Interviewer: We start with a nanobody against the UPF0102 protein DBX44_08940.

Target: MNERGRQGEDCAARFLERKGYRILARNYRTRFGEIDLIAQQGEFLAFVEVKTRTENGWGRPAEAVSAAKQRRILLAAQEYLQLVACEWQPRFDVVEIITARGVPFLPRQIHHLEDAFCLPQGW

Starting binder: EVQLVESGGGLVQPGRSLTLSCAASGFSLRSSVSGWYRQAPGKQRELVAAIFLRITKYADSVKGRFTISRDNAKNSIYLQMNSLRPEDTALYYCAADDLLEYEDYWGQGTQVTVSS

Here is the predicted structure of the unmutated complex.
């Protein structure tokens, strides 16, 4: 993971903690895929994909998580849930961090998209 | 051999209930996305309900009336259909997607007819 990716993940983790989430895992890896953050609040267990992009006057809408990436996240979450017995309701979230141009790393906006996807494309 | 075998269809009066069952063999429903589709004559096949782990999804037209569930010990999924309406009349298919293999599996369907 490059420095910018690490900074984005750290930023997302702090943001979620300020919202009341407990971070249970970071960079959870399986042979099928990786989950950036696993966070819990109330009855929910959020599997979080972190996306960082530079603010732009043109040309860059927020990107959806690709169908292939969604499948890998679902498989990784399944493995986590098989290993960690819990009653929390799984949810798949995206945290998007929009950073300023022309400086190393300065968050301008953070968007937390709760329940950004739930089943693979086509379901 | 992979199989999905539906049962429980039939003719019922409006307002009544039915339970559809789908038994899977040759693969595990626990690690698959699975659910129910339906197709009425002259219409496109549509998703009715899907389940993966503890996550469920329903078509808007059936929310509150239909409930999908899975029994891992029996390797089966179920569709409880309450407050049935004539527009629920369709051939109902069990389907499953093996996330690793990108393989779709389909049953042959069971007919549900809601009519006076």
């Amino acid at each position: 993971m490059n420095e910018r990716g690490r900074q984005g993940e750290d930023c997302a983790a702090r943001f979620l903690e300020r919202k009341g989430y407990r971070i249970l895992a970071r960079n959870y890896r399986t042979r099928f895929g990786e989950i950036d953050l696993i966070a819990q609040q109330g009855e929910f267990l959020a599997f979080v994909e972190v996306k960082t992009r530079t603010e732009n006057g043109w040309g860059r809408p927020a990107e959806a998580v690709s169908a292939a990436k969604q499948r890998r996240i679902l498989l990784a979450a399944q493995e986590y849930l098989q290993l960690v017995a819990c009653e929390w309701q799984p949810r798949f979230d995206v945290v998007e961090i929009i950073t300023a141009r022309g400086v190393p790393f300065l968050p301008r906006q953070i968007h937390h998209l709760e329940d950004a996807f739930c089943l693979p494309q086509g379901w | 051999e992979v199989q999905l075998v539906e049962s429980g269809g039939g003719l019922v009066q409006p307002g009544r209930s039915l339970t559809l069952s789908c038994a899977a063999s040759g693969f595990s429903l626990r690690s698959s996305v699975s659910g129910w589709y339906r197709q009425a004559p002259g219409k496109q096949r549509e998703l009715v309900a899907a389940i993966f782990l503890r996550i469920t999804k329903y078509a808007d037209s059936v929310k509150g009336r239909f409930t999908i569930s899975r029994d891992n010990a029996k390797n089966s999924i179920y569709l409880q259909m309450n407050s049935l309406r004539p527009e629920d009349t369709a051939l109902y298919y069990c389907a499953a997607d093996d996330l690793l293999e990108y393989e779709d599996y389909w049953g042959q369907g069971t007919q549900v007819t809601v009519s006076s």

How does it sit?

Designer: All structures and outcomes here are computed predictions, so real binding may differ. Numbering runs sequentially along each chain, without an antibody scheme.

The binder's CDR3 lies against the target's helical residues R71 and L75. CDR2 spans target L74, Q78 and L81 and the strand residues P90 and F92. Binder V33, Y37, L47 and A50 gather around W123 in the target's tail.

Interviewer: Take the binder mutations S31→N and Y102→T. S31 grazes target Q78, and Y102 rests against target R71.

Designer: The prediction is essentially unchanged, so the starting design remains the parent sequence. Both replacements keep those contacts, suggesting that the ring at 102 is dispensable.

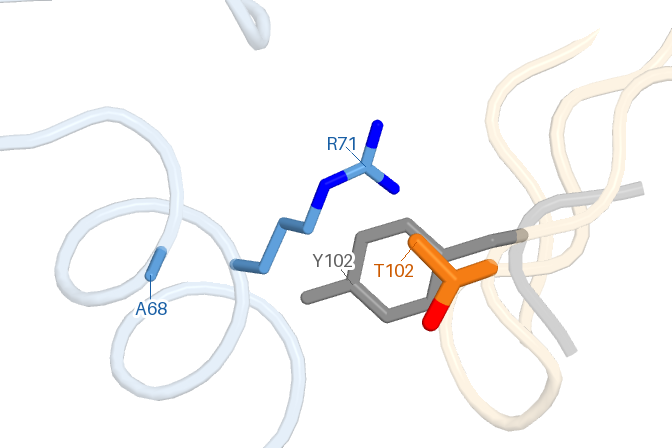
Y102→T beside target A68 and R71, with the old side chain gray, the new one orange and target residues blue. Each close-up shows one of several predicted models, with close polar atoms joined by dashes; the description keeps to bonds found in a majority of the models.

Interviewer: What about G35→N with I55→T? G35 just reaches target W123, while I55 sits against target P90 and F92.

Designer: That comes out far behind in the prediction, with no reliable placement of the binder. Threonine may be too polar for that hydrophobic patch, though either mutation could be responsible.

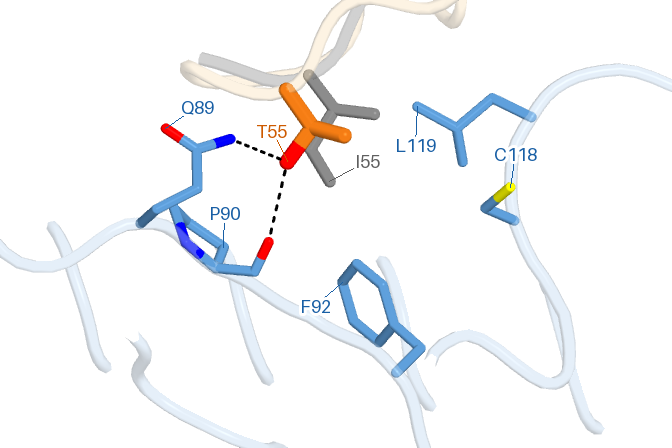
I55→T near target P90, F92 and L119.

Interviewer: And L53→E with L99→V? L53 contacts target Q78 and L81; L99 contacts target R71, L75 and P120.

Designer: The pair is predicted to impair binding severely. The pose is uncertain, but charging one leucine site and shortening the other plausibly costs hydrophobic packing.

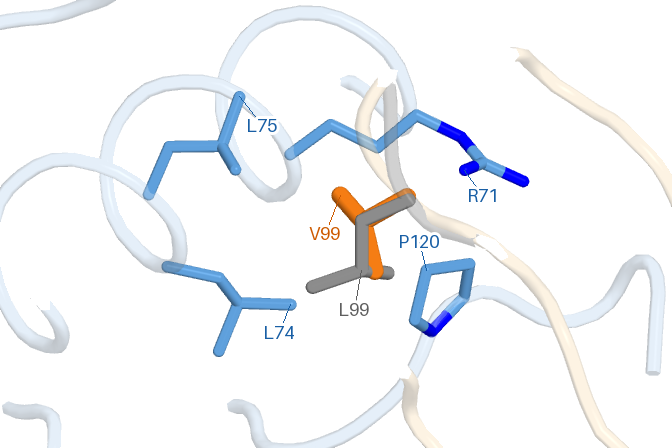
L99→V among target R71, L74, L75 and P120.

Interviewer: Suppose L99→M comes with A95→F, where alanine skims target W123.

Designer: This is predicted to diminish binding. F95 meets target W123 and M99 stays on the helix, but binder Y37 loses its contacts with target G122 and W123. The added ring may disturb the tail.

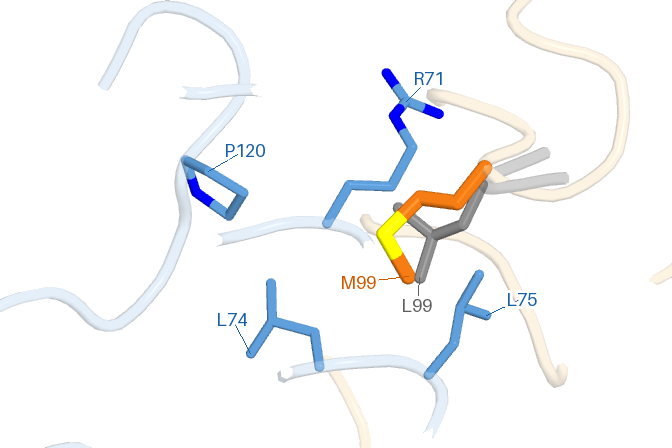
L99→M with target R71, L74, L75 and P120.

Interviewer: How about V33→F and L100→A? V33 touches target P120 and W123, and L100 covers target F32 and L75.

Designer: The design comes out behind in the prediction. F33 adds target C118 and L119, but A100 gives up target F32, and binder K57 releases target W123. Those losses may outweigh the gain.

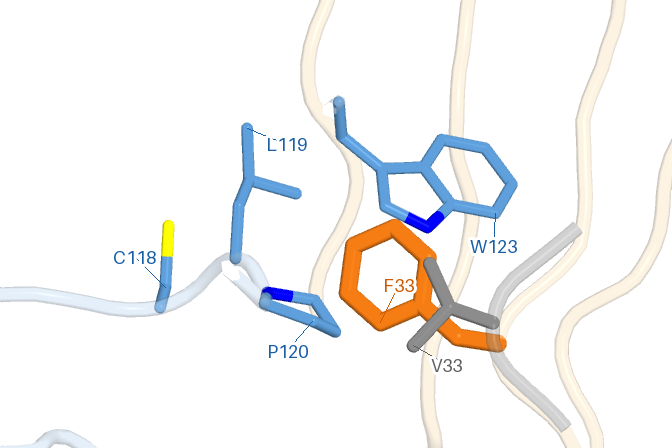
V33→F beside target C118, L119, P120 and W123.

Interviewer: Now V33→Y with R54→Q. R54 hydrogen-bonds to the backbone of target W88 and also contacts target Q89 and P90.

Designer: Predicted binding drops sharply, and no dependable pose emerges. Glutamine may lack arginine's reach, or tyrosine may crowd the tail.

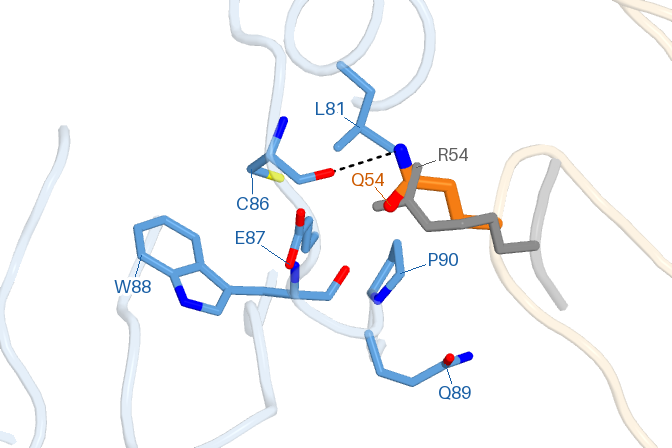
R54→Q near target W88, Q89 and P90.

Interviewer: What of R30→H, V33→D and F52→Y? R30 brushes target Q82, V33 meets the tail, and F52 leans on target L74.

Designer: Together they are predicted to diminish binding greatly, leaving the placement unresolved. I suspect the cost of burying aspartate, but its effect isn't isolated.

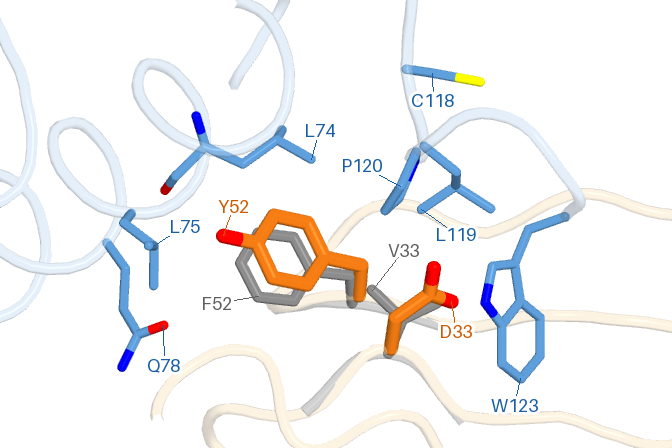
V33→D and F52→Y overlaid on the parent pose, near target L74, P120 and W123.

Interviewer: Consider V33→I with K57→R. K57 lies against target L119 and W123, hydrogen-bonding to the latter's backbone.

Designer: This comes out ahead in the prediction and becomes the parent sequence. I33 keeps valine's contacts and adds target L74, while R57 retains only target L119. A modestly larger hydrophobic side chain at 33 may bridge helix and tail, though arginine could contribute.

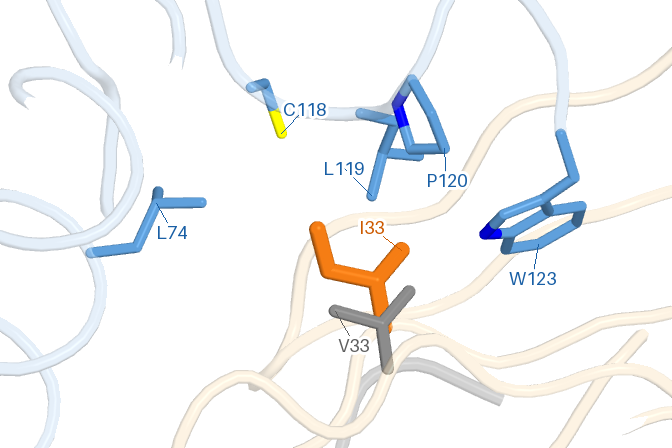
V33→I among target L74, P120 and W123.

Interviewer: From there, what do I33→D and L100→I do? I33 makes that bridge, and L100 is the leucine by target F32.

Designer: They are predicted to impair binding heavily, with no trustworthy pose. Both designs with aspartate at 33 fare badly, which hints that its nonpolar surroundings disfavor charge.

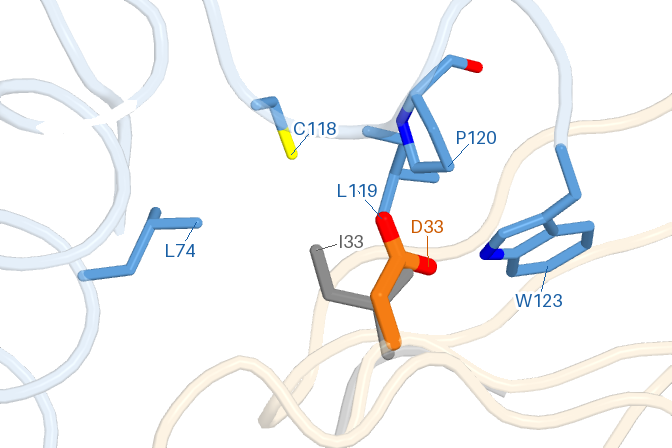
I33→D overlaid on the parent pose, near target L74, P120 and W123.

Interviewer: And S31→Q with I55→W? S31 grazes target Q78; I55 now nestles among target P90, F92, C118 and L119.

Designer: The prediction puts this far behind and cannot settle on a pose. Tryptophan may be too bulky for a pocket that suits isoleucine.

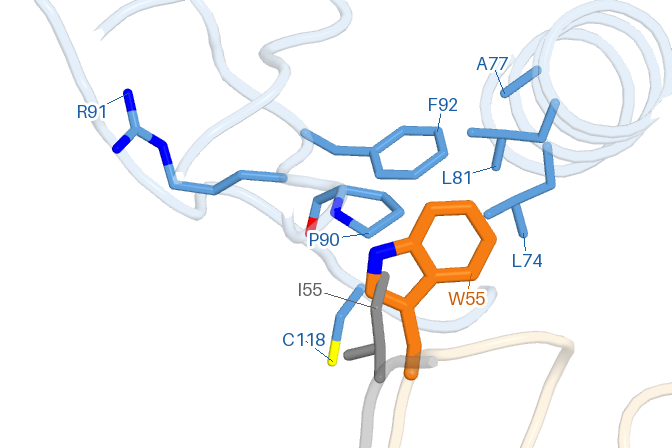
I55→W near target L81, P90, F92 and C118.

Interviewer: What happens with G35→Y alone, at the glycine that just reaches target W123?

Designer: It is predicted to boost binding and joins the parent sequence. Y35 rests on target P120, and binder R57 picks up target W123 as binder I33 and Y37 let it go. The ring probably fills empty space against the proline, as the earlier asparagine might not.

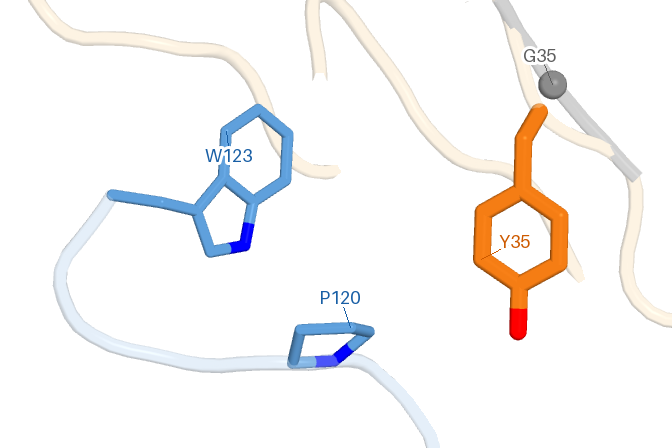
G35→Y beside target P120 and W123.

Interviewer: Take R57→F and Y102→E. R57 now forms a salt bridge with target D115 and hydrogen bonds to the backbone of target L119 and P120. Y102 still meets target R71.

Designer: The pair is predicted to impair binding. E102 stays against target R71, while F57 contacts target P120 and binder Y35 loses it. Giving up arginine's polar interactions is a likely cause.

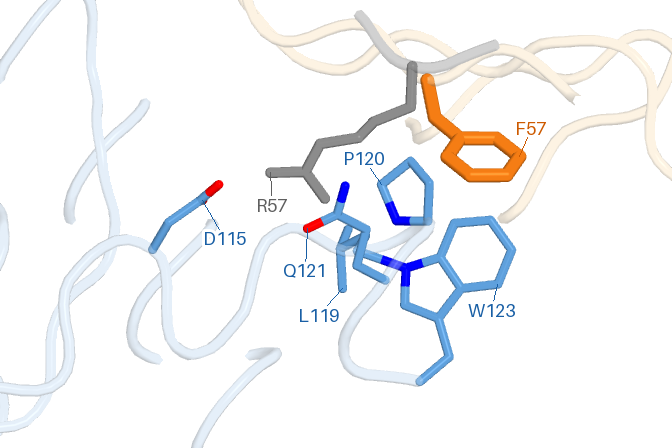
R57→F near target D115, L119 and P120.

Interviewer: And L99→I by itself? L99 lies on target R71, L74 and L75, with its backbone hydrogen-bonded to R71.

Designer: That comes out behind in the prediction. I99 touches the same residues but lacks the hydrogen bond. Branching nearer the backbone may fit this site less well than leucine's shape.

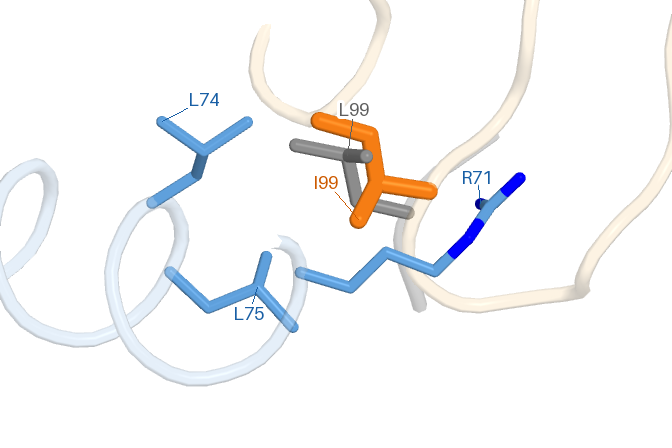
L99→I against target R71, L74 and L75.

Interviewer: What about R30→L and S31→L? R30 now contacts target Q78, and S31 only skims target L75 and Q78.

Designer: They are predicted to improve binding, and both enter the parent sequence. L30 keeps target Q78, while L31 settles against target L75 and Q78, probably extending hydrophobic coverage of the helix.

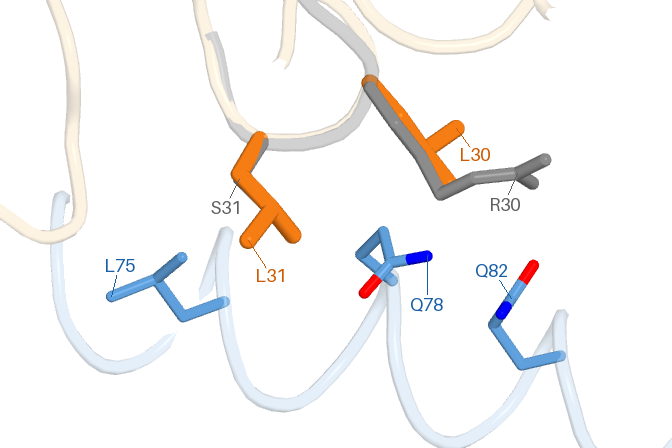
R30→L and S31→L beside target L75, Q78 and Q82.

Interviewer: Now Y58→M, E101→R and Y102→D. Y58 brushes target W123, E101 has no consistent partner, and Y102 rests on target R71.

Designer: The design comes out ahead in the prediction, so all three carry forward. D102 forms a salt bridge with target R71, while binder D97 loses its own. M58 and R101 add no contacts, so this exchange doesn't clearly explain the gain.

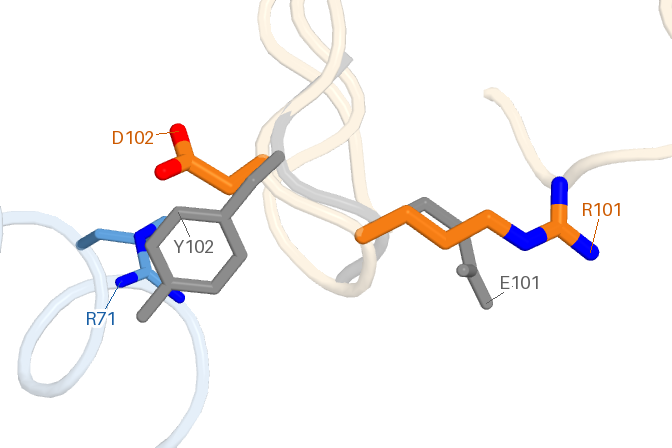
Y102→D and E101→R with target R71.

Interviewer: How do I51→Y, L53→F and R57→E fare? I51 grazes target L119, L53 touches target Q78, L81, P90 and F92, and R57 pairs with target D115.

Designer: They fall far behind in the prediction. Y51 remains peripheral, F53 leaves the target's strand residues, and E57 contacts target C118 and L119 without the salt bridge. Charge reversal and lost strand packing could both matter.

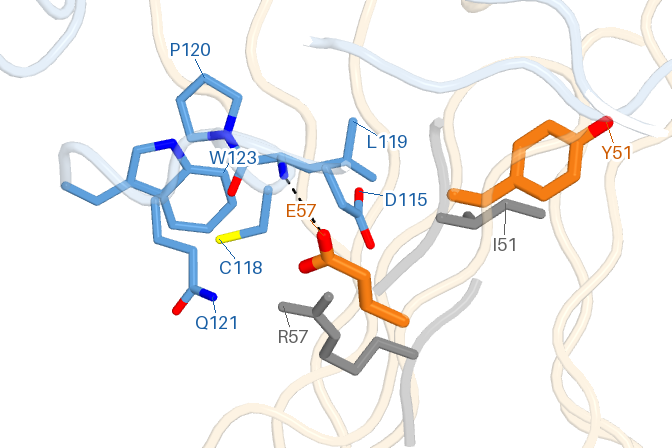
R57→E and I51→Y near target D115, C118 and L119.

Interviewer: And R57→G with L99→D, changing the partner of target D115 and the leucine on target R71, L74 and L75?

Designer: These are predicted to diminish binding drastically, and no credible pose remains. Glycine cannot form the salt bridge, and aspartate probably suits the target's leucines poorly.

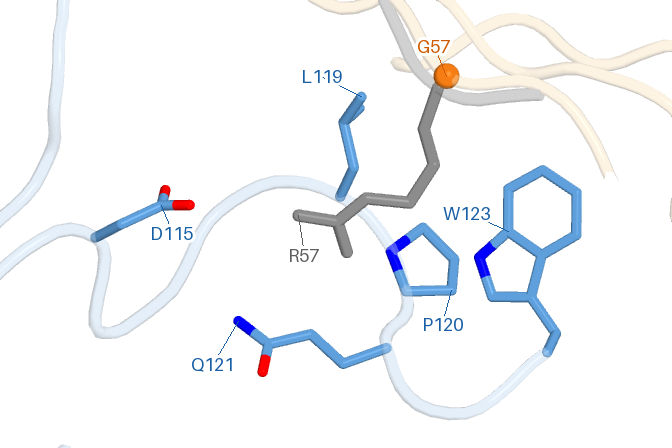
R57→G overlaid on the parent pose, near target D115, P120 and W123.

Interviewer: Which design is best overall?

Designer: The one carrying R30→L, S31→L, V33→I, G35→Y, K57→R, Y58→M, E101→R and Y102→D. It comes out far ahead of the start in the prediction, with a confidently modelled interface.

Its sequence: EVQLVESGGGLVQPGRSLTLSCAASGFSLLLSISYWYRQAPGKQRELVAAIFLRITRMADSVKGRFTISRDNAKNSIYLQMNSLRPEDTALYYCAADDLLRDEDYWGQGTQVTVSS

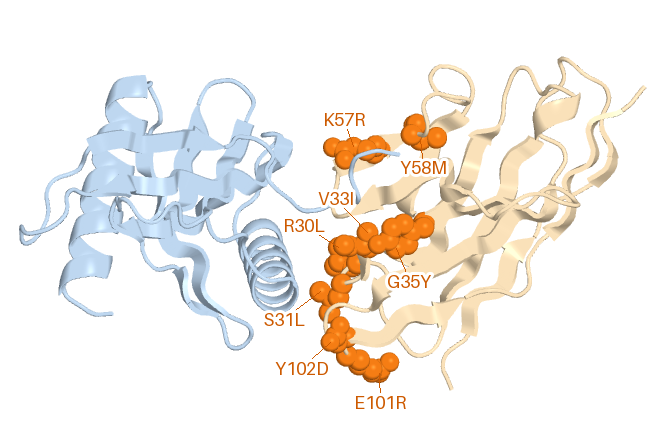
The final complex, with the target pale blue, the binder pale orange and side chains changed from the start as orange spheres.

Interviewer: So what does this target want from a binder?

Designer: The predictions favor hydrophobic cover for the target's helix around L74, L75 and Q78, supplied by binder L30, L31, I33, F52 and L99. They favor medium aliphatic side chains at binder 53 and 55 over target P90 and F92, leucine at 100 by target F32, and tyrosine at 35 against target P120.

Polar anchors complete the interface: binder R54 bonds to the target's backbone, R57 pairs with target D115, and D102 with target R71.

Designs fare worse in the predictions when they put acidic residues at binder 33, 53 or 99, put aromatic rings at 33, 53 or 55, or remove arginine from 54 or 57. Most of that evidence comes from combined mutations. Only the preferences for tyrosine over glycine at 35 and leucine over isoleucine at 99 rest on single changes.